Fitting a nanobody to a Variovorax monooxygenase

The starting design is a 114-residue nanobody that sits against a mostly helical face of its target, an antibiotic biosynthesis monooxygenase from Variovorax. Every structure and effect described here is computed from models of the interface, not measured.

Target sequence: MIAVLGHIEVDPRAAERLRQLGMVLECATRAEPGCRHYAIGFDAQVAGRAWLSELWDDDGALQAHFETPHMKEFRACLAALPGLAVDATRYRVEAGEVLVRRGHRT

Starting nanobody: QVQLQESGGGLVQAGGSLRLSCAASGSSISNKVAGWYRQAPGKQREFVAISLPEIIIYAGSVKGRFTISRDNAKNTVYLQMNSLEPEDTAVYYCNVFEDEKAYWGQGTQVTVSA

Modelled complex:
């Protein structure tokens, strides 16, 4: 399994635009083969800071993700946002175990 | 929960047009992410278009030819497909995200003949 952790920074005035782009990207990416988890979360205190949380079946699935049309379009839209900085790191992981699962939504 | 039914597929000659419809029931789609995907024989399902009310993203291969739109009064998402090419032949699926889960229709076949 491949985990990806990282963040995206934009000028705080572009934070809402980043949020909208992130929602669309999440939905498109979660439909990809080999995507186990994909989320873009927003920092509670720093406007314009978003956190990346991803889990993929393998390196092949992650590589295919980078080549998708929606990632190509997302990168183009992102590059137009003021103050853009992106950092993301891939981690090779063997397995995951549930530590806590409480409550449910219906 | 949202339930989806696509319609409007069929056989069309290259250069022609089709309009696909995705009728939603069980929930309103007015503030939800909705999209169109397609799957050609022997290929994985691929992204075509996806929208939130004020944001639309298209796959590069359909940009300028396809238009996603909504009619909130009819709770329906559309895909207008113009200048169709044989490479557009596929089963087209719509989806809607509700409660962080994607809901899919059953698909509609589009066949573009040379």
């Amino acid at each position: 399994m491949i985990a990806v952790l990282g963040h995206i920074e934009v000028d705080p005035r572009a934070a809402e635009r980043l949020r909208q782009l992130g929602m669309v990207l999440e939905c498109a990416t979660r439909a990809e083969p080999g995507c186990r988890h994909y989320a873009i979360g927003f920092d509670a205190q720093v406007a314009g800071r978003a956190w990346l949380s991803e889990l993929w079946d393998d390196d092949g699935a992650l590589q295919a993700h980078f080549e998708t049309p929606h990632m190509k379009e997302f990168r183009a839209c992102l590059a137009a946002l003021p103050g853009l900085a992106v950092d993301a790191t891939r981690y090779r992981v063997e397995a995951g175990e549930v530590l806590v699962r409480r409550g449910h939504r219906t | 929960q949202v339930q989806l039914q696509e319609s409007g597929g069929g056989l069309v000659q290259a250069g022609g047009s089709l309009r696909l419809s995705c009728a939603a029931s069980g929930s309103s789609i007015s503030n939800k992410v909705a999209g169109w995907y397609r799957q050609a024989p022997g290929k994985q399902r691929e992204f075509v278009a996806i929208s939130l009310p004020e944001i639309i993203i298209y796959a590069g291969s359909v940009k300028g030819r396809f238009t996603i739109s909504r009619d909130n009064a009819k709770n329906t998402v559309y895909l207008q497909m113009n200048s169709l090419e044989p490479e557009d032949t596929a089963v087209y699926y719509c989806n809607v995200f509700e409660d962080e889960k994607a809901y899919w229709g059953q698909g509609t076949q589009v066949t573009v003949s040379a």

Residues are numbered sequentially along each chain, not by an antibody scheme. The binder's Val33 in CDR1 and Ile50, Leu52 and Ile55 in CDR2 cover a helical stretch of the target from Arg17 to Ala28. Its Phe97, in CDR3, rests on target Cys27 and Arg30, while its framework and the far end of CDR2 reach a second helical patch at target Pro69, His70 and Glu73. Each candidate is made from, and compared with, the best design so far, called the parent sequence.

What happens when the binder's alanine 102 goes to asparagine? The predicted effect is positive. Alanine at this CDR3 position has no steady partner, whereas the longer, polar asparagine hydrogen-bonds to the backbone of target Cys27. Binder Phe97 also gains contact with target Glu26, and binder Glu100 a backbone hydrogen bond to target Arg30. Better anchoring of CDR3 seems to outweigh some lost CDR2 packing, and Asn102 enters the parent sequence.

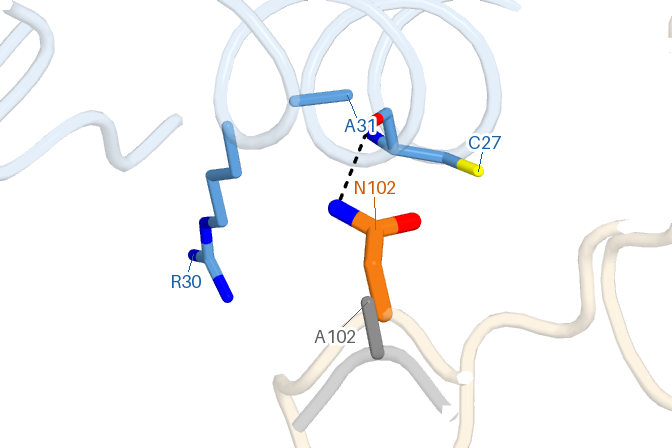
Alanine 102 to asparagine, with the old side chain gray, the new one orange and target Cys27, Arg30 and Ala31 blue. The close-ups each come from a single predicted structure, whose polar contacts are dashed; the discussion ignores those that don't recur across predictions.

What about isoleucine 55 to proline with asparagine 102 to aspartate? The effect is predicted to be negative, and the binder cannot be placed reliably. Ile55 normally lies against target Arg17, Gln20 and Leu21, which proline may cover poorly, while aspartate lacks asparagine's hydrogen-bond donor. Either swap could be responsible.

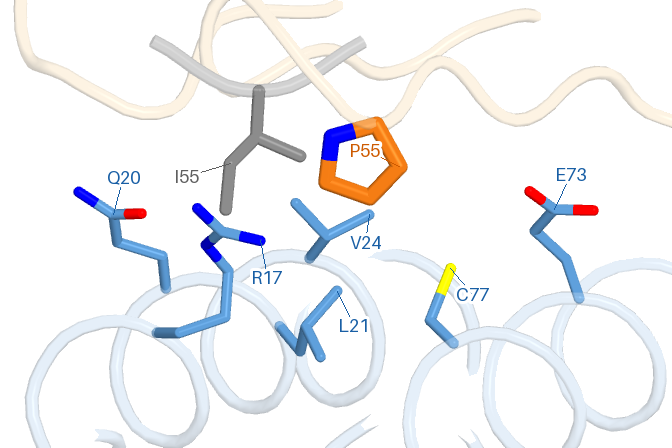
Isoleucine 55 to proline, with target Arg17, Gln20, Leu21, Val24, Glu73 and Cys77.

How do valine 33 to alanine, isoleucine 50 to leucine and isoleucine 55 to valine fare together? Their predicted effect is strongly negative. All three original residues touch the target helix, with positions 33 and 50 sharing its Val24. The new pose is uncertain, but shortening two side chains and reshaping another plausibly leaves gaps.

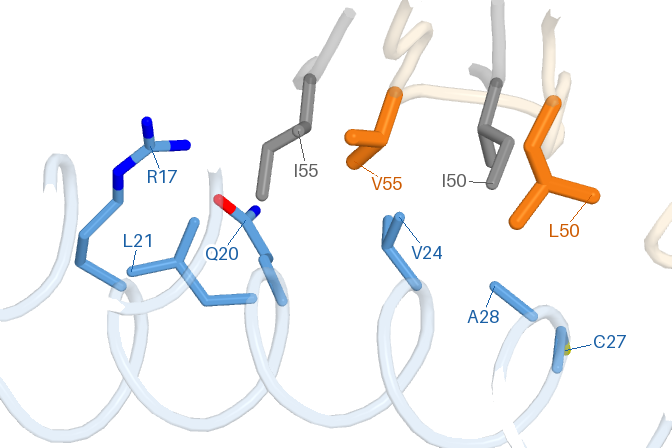
Isoleucine 55 to valine and isoleucine 50 to leucine, along the target helix from Arg17 to Ala28.

What does asparagine 102 to tryptophan do? It has a large negative predicted effect, and no dependable pose emerges. The amide that bonds to target Cys27 is gone, and the double ring may be too big for its place.

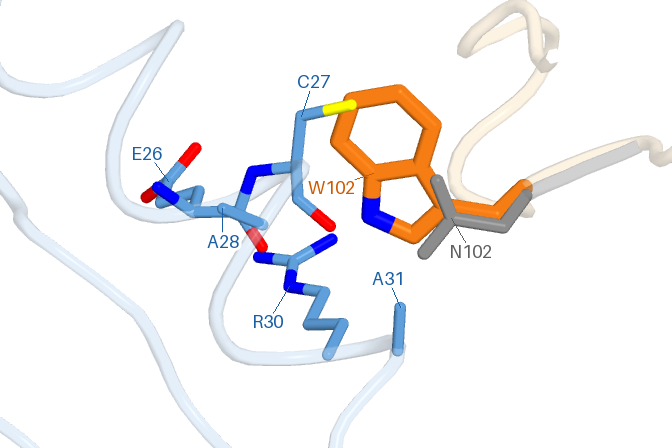
Asparagine 102 to tryptophan, overlaid on the parent's pose near target Cys27, Arg30 and Ala31.

And isoleucine 50 to methionine with asparagine 102 to aspartate? The prediction is strongly negative, with the new contacts unresolved. Flexible methionine may fit target Val24 and Ala28 less snugly than isoleucine, and aspartate may put an unpaired charge beside the target backbone.

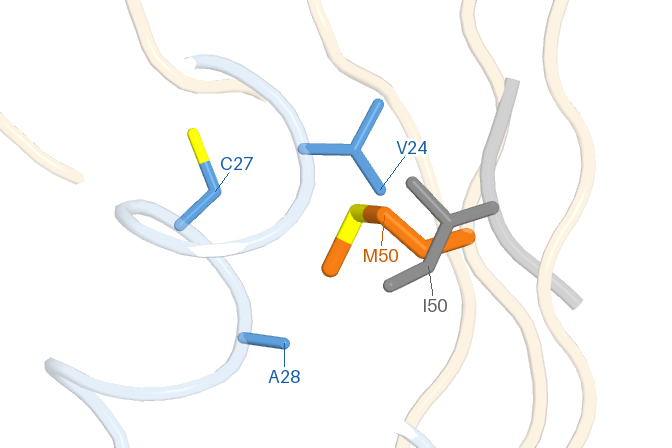
Isoleucine 50 to methionine, with target Val24, Cys27 and Ala28.

What if leucine 52 changes to arginine? The predicted effect is sharply negative. Leucine sits against target Gln20, Met23 and Val24, a largely nonpolar surface. The model cannot settle on a placement with arginine, possibly because that surface offers little to compensate for burying a charge.

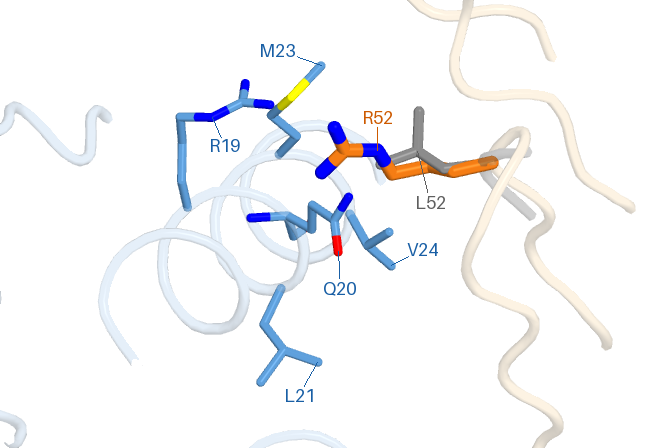
Leucine 52 to arginine, overlaid on the parent's pose near target Gln20, Met23 and Val24.

How does alanine 59 to lysine compare? Its predicted effect is neutral, so the parent sequence keeps alanine. Both side chains touch target Pro69 from the end of CDR2, and lysine's charge picks up no salt bridge.

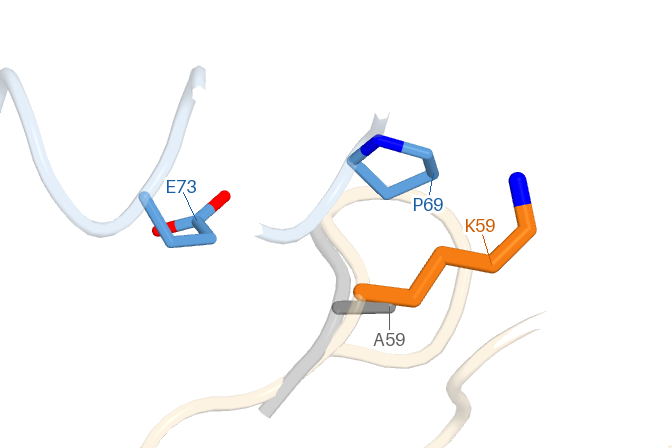
Alanine 59 to lysine, with target Pro69 and Glu73.

What comes of valine 33 to leucine, isoleucine 50 to phenylalanine and asparagine 102 to aspartate? The combined predicted effect is strongly negative, and the pose is unreliable. Two larger side chains may crowd the target around Val24, but aspartate also replaces the amide that bonds to target Cys27, so bulk cannot be singled out.

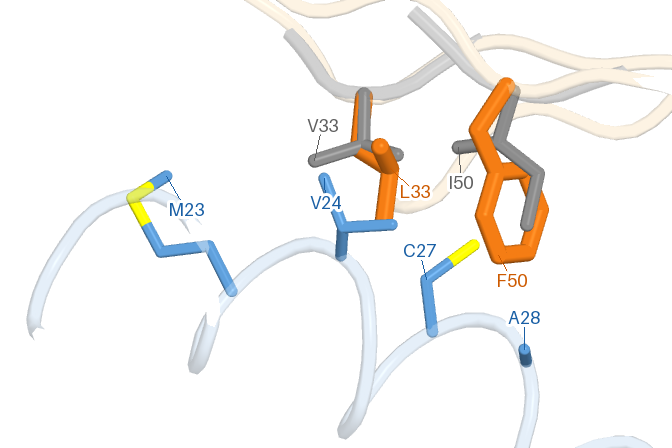
Valine 33 to leucine and isoleucine 50 to phenylalanine, overlaid on the parent's pose with target Met23, Val24, Cys27 and Ala28.

What about valine 33 to methionine, isoleucine 55 to glutamine and glutamate 100 to aspartate? This candidate's predicted effect is heavily negative. Position 33 lengthens beside target Met23, position 55 turns polar beside target Leu21, and position 100 shortens near target Arg30. Without a trustworthy pose, the contacts cannot say which matters.

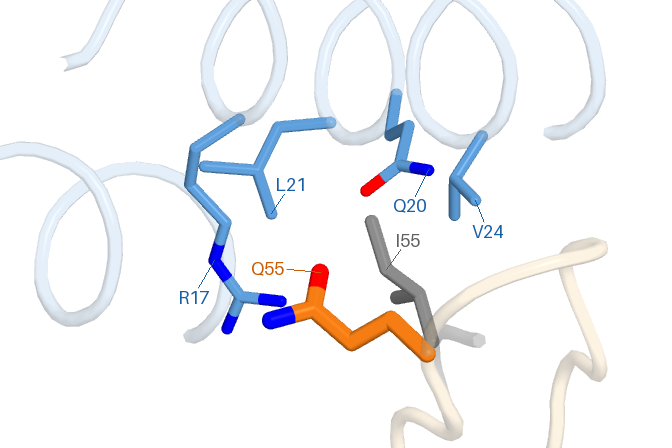
Isoleucine 55 to glutamine, overlaid on the parent's pose with target Arg17, Gln20, Leu21 and Val24.

How does CDR2 respond to leucine 52 to isoleucine, isoleucine 55 to valine and tyrosine 58 to glutamine? A large negative effect is predicted, leaving the binder's placement in doubt. Tyr58 only grazes target Glu73, while the other two lie directly on the helix around target Gln20. Their shapes may matter, though tyrosine could also be supporting the loop.

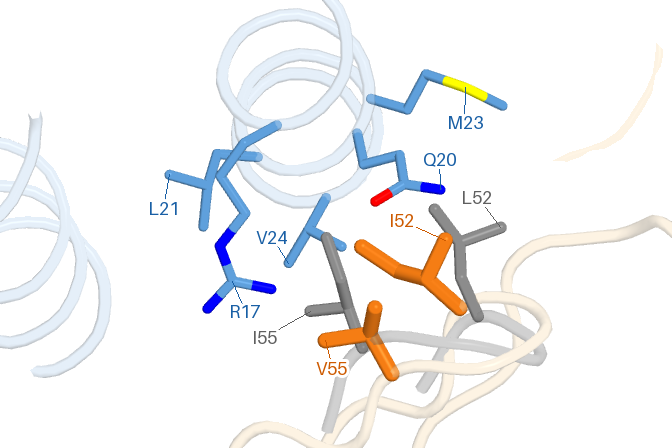
Leucine 52 to isoleucine and isoleucine 55 to valine, overlaid on the parent's pose along the target helix from Arg17 to Val24.

What follows from valine 33 to isoleucine and phenylalanine 97 to tryptophan? The predicted effect is negative. Both original residues touch target Cys27, so enlarging them together may crowd that spot, although the pose is too uncertain to show it.

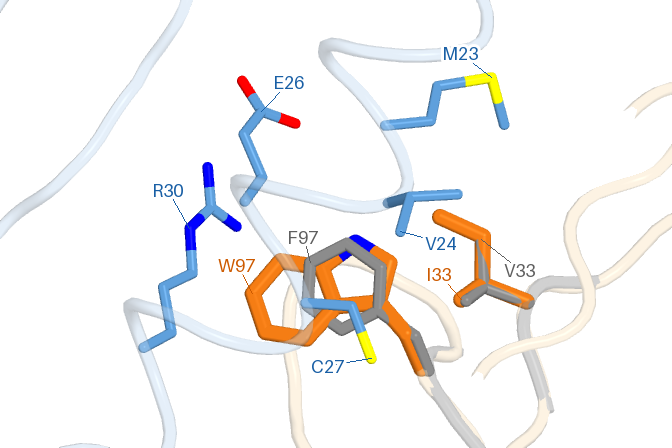
Phenylalanine 97 to tryptophan and valine 33 to isoleucine, overlaid on the parent's pose near target Met23, Glu26, Cys27 and Arg30.

What does alanine 59 to phenylalanine do? The predicted effect is strongly negative, with no reliable pose. Since both small alanine and flexible lysine are tolerated against target Pro69, the difficulty may be the bulky, rigid ring.

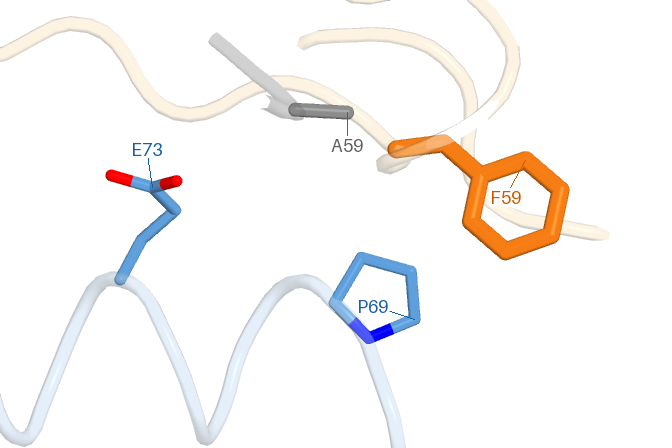
Alanine 59 to phenylalanine, with target Pro69 and Glu73.

And phenylalanine 97 to tyrosine with glutamate 100 to arginine? Here the predicted effect is positive. Tyrosine keeps the ring's packing on target Glu26, Cys27 and Arg30 and adds hydrogen bonds to Glu26 and Arg30. Arginine retains the backbone hydrogen bond to target Arg30, forms a salt bridge with target Glu26 and bonds to the backbone of target Ile40. Both swaps appear to suit this charged patch, though their contributions cannot be separated. Binder Glu54 loses a hydrogen bond to target Gln20, but Tyr97 and Arg100 join Asn102 in the parent sequence.

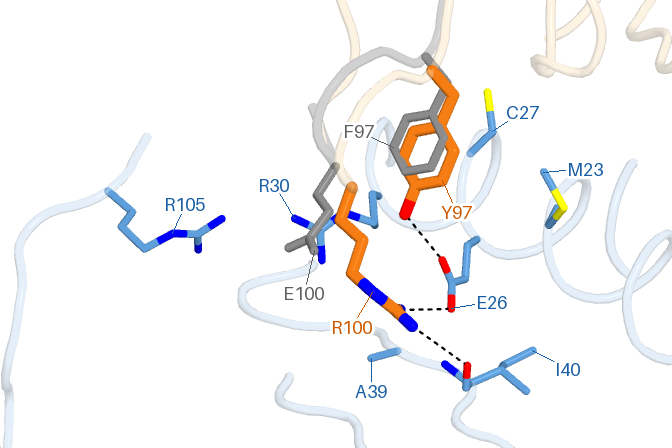
Phenylalanine 97 to tyrosine and glutamate 100 to arginine, with target Glu26, Cys27, Arg30 and Ile40.

How do leucine 52 to threonine, tyrosine 97 to arginine and asparagine 102 to isoleucine fare? The predicted effect is strongly negative. Thr52 hydrogen-bonds to target Gln20 but leaves Met23, and Ile102 touches target Cys27 without a hydrogen bond. Arg97 pairs with target Glu26 but sits near the like-charged target Arg30, while binder Arg100 loses its bonds to both. The new salt bridge thus seems merely to displace an existing one.

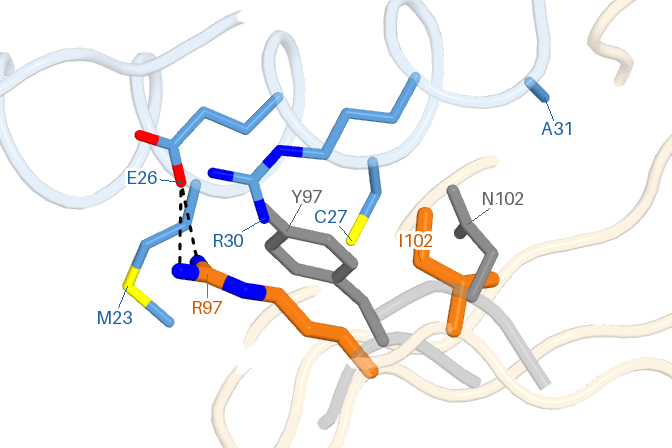
Tyrosine 97 to arginine and asparagine 102 to isoleucine, with target Glu26, Cys27 and Arg30.

What about valine 33 to proline, proline 53 to phenylalanine and lysine 101 to arginine? The prediction is positive, and all three join the parent sequence. Phe53 reaches target Gln20, where proline had no steady contact. Pro33 stays against target Met23 and Cys27, and Arg101 only brushes target Thr106, which lysine rested on. The added ring may help, but no swap is tested alone.

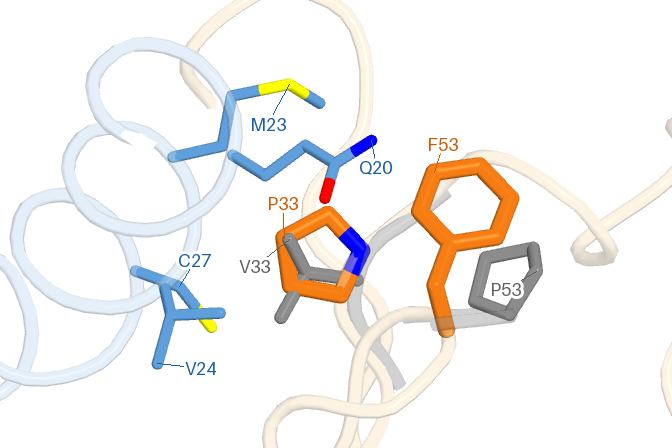
Valine 33 to proline and proline 53 to phenylalanine, with target Gln20, Met23, Val24 and Cys27.

What if phenylalanine 53 goes to asparagine and asparagine 102 to leucine? The predicted effect is neutral, and the parent sequence stays. Position 53 largely lets go of target Gln20, while Leu102 trades the hydrogen bond for packing on target Cys27, Arg30 and Ala31. Gains and losses may cancel.

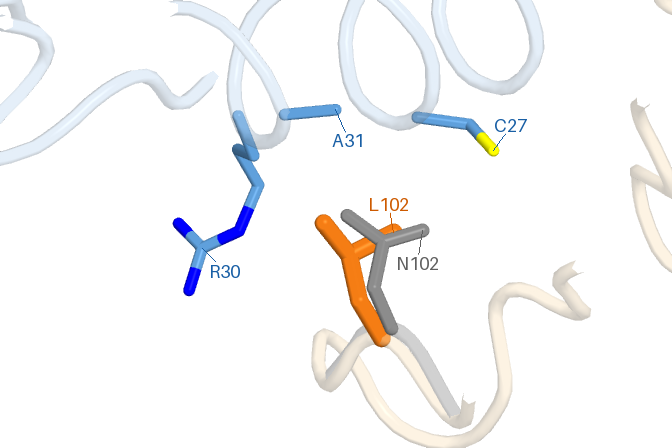
Asparagine 102 to leucine, with target Cys27, Arg30 and Ala31.

And proline 33 to methionine with leucine 52 to asparagine? A strongly negative effect is predicted. Met33 adds contact with target Val24, but Asn52 gives up leucine's packing for a hydrogen bond to target Gln20, and binder Phe53 loses its contact with that same residue. The polar bond seems a poor exchange for nonpolar coverage.

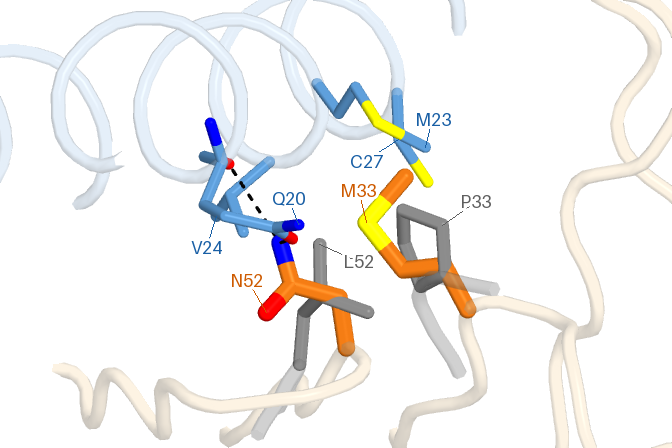
Proline 33 to methionine and leucine 52 to asparagine, with target Gln20, Met23, Val24 and Cys27.

How does leucine 52 to methionine compare? The prediction is essentially unchanged, so leucine remains. Methionine covers the same target Gln20, Met23 and Val24, suggesting that a nonpolar chain of similar reach suffices.

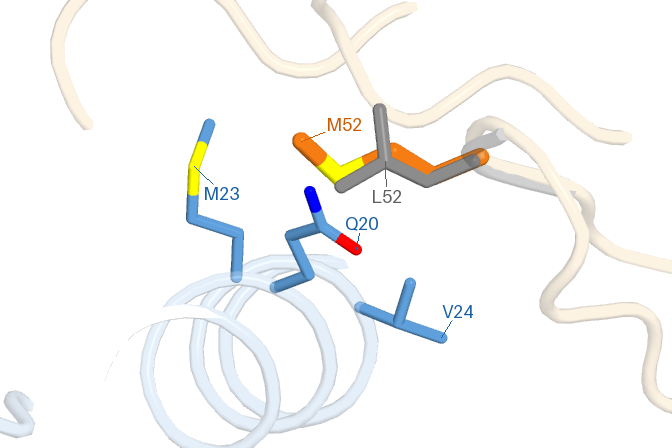
Leucine 52 to methionine, with target Gln20, Met23 and Val24.

What does glutamate 54 to aspartate do? Its predicted effect is positive, and the swap is kept. Glutamate only skims target Arg17 and Gln20, whereas aspartate forms a salt bridge with Arg17, apparently because the shorter chain places its charge better. Binder Ile57 also gains contact with target Pro69.

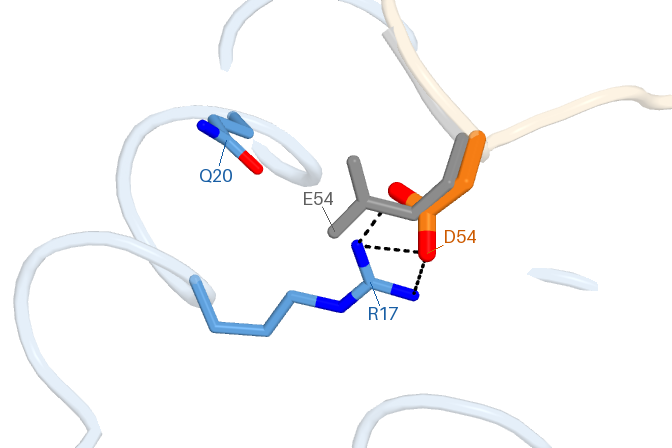
Glutamate 54 to aspartate, with target Arg17 and Gln20.

This candidate is the best overall, predicted to be far better than the start and with a confidently modelled interface. It carries Pro33, Phe53, Asp54, Tyr97, Arg100, Arg101 and Asn102.

Final nanobody: QVQLQESGGGLVQAGGSLRLSCAASGSSISNKPAGWYRQAPGKQREFVAISLFDIIIYAGSVKGRFTISRDNAKNTVYLQMNSLEPEDTAVYYCNVYEDRRNYWGQGTQVTVSA

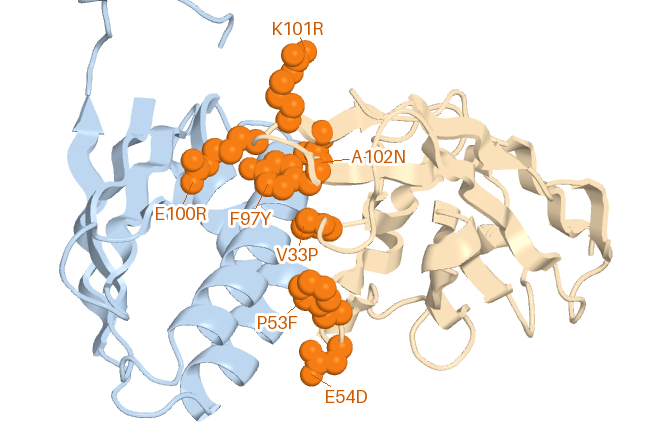
The final complex, with the target pale blue, the binder pale orange and side chains that differ from the start as orange spheres.

The predictions favor a close-fitting nonpolar core, with binder Pro33, Ile50, Ile55 and leucine or methionine at 52 covering the target helix around Met23, Val24 and Cys27. Around it they favor binder Phe53 on target Gln20, Asp54 opposite target Arg17, Tyr97 and Arg100 engaging target Glu26 and Arg30, and Asn102 bonding to the backbone of target Cys27. They disfavor arginine at binder position 52 and bulky rings at 59 and 102. Less certainly, since these swaps come in combinations, they also disfavor small polar residues at 52, replacing Ile50 or Ile55, arginine at 97 and aspartate at 102.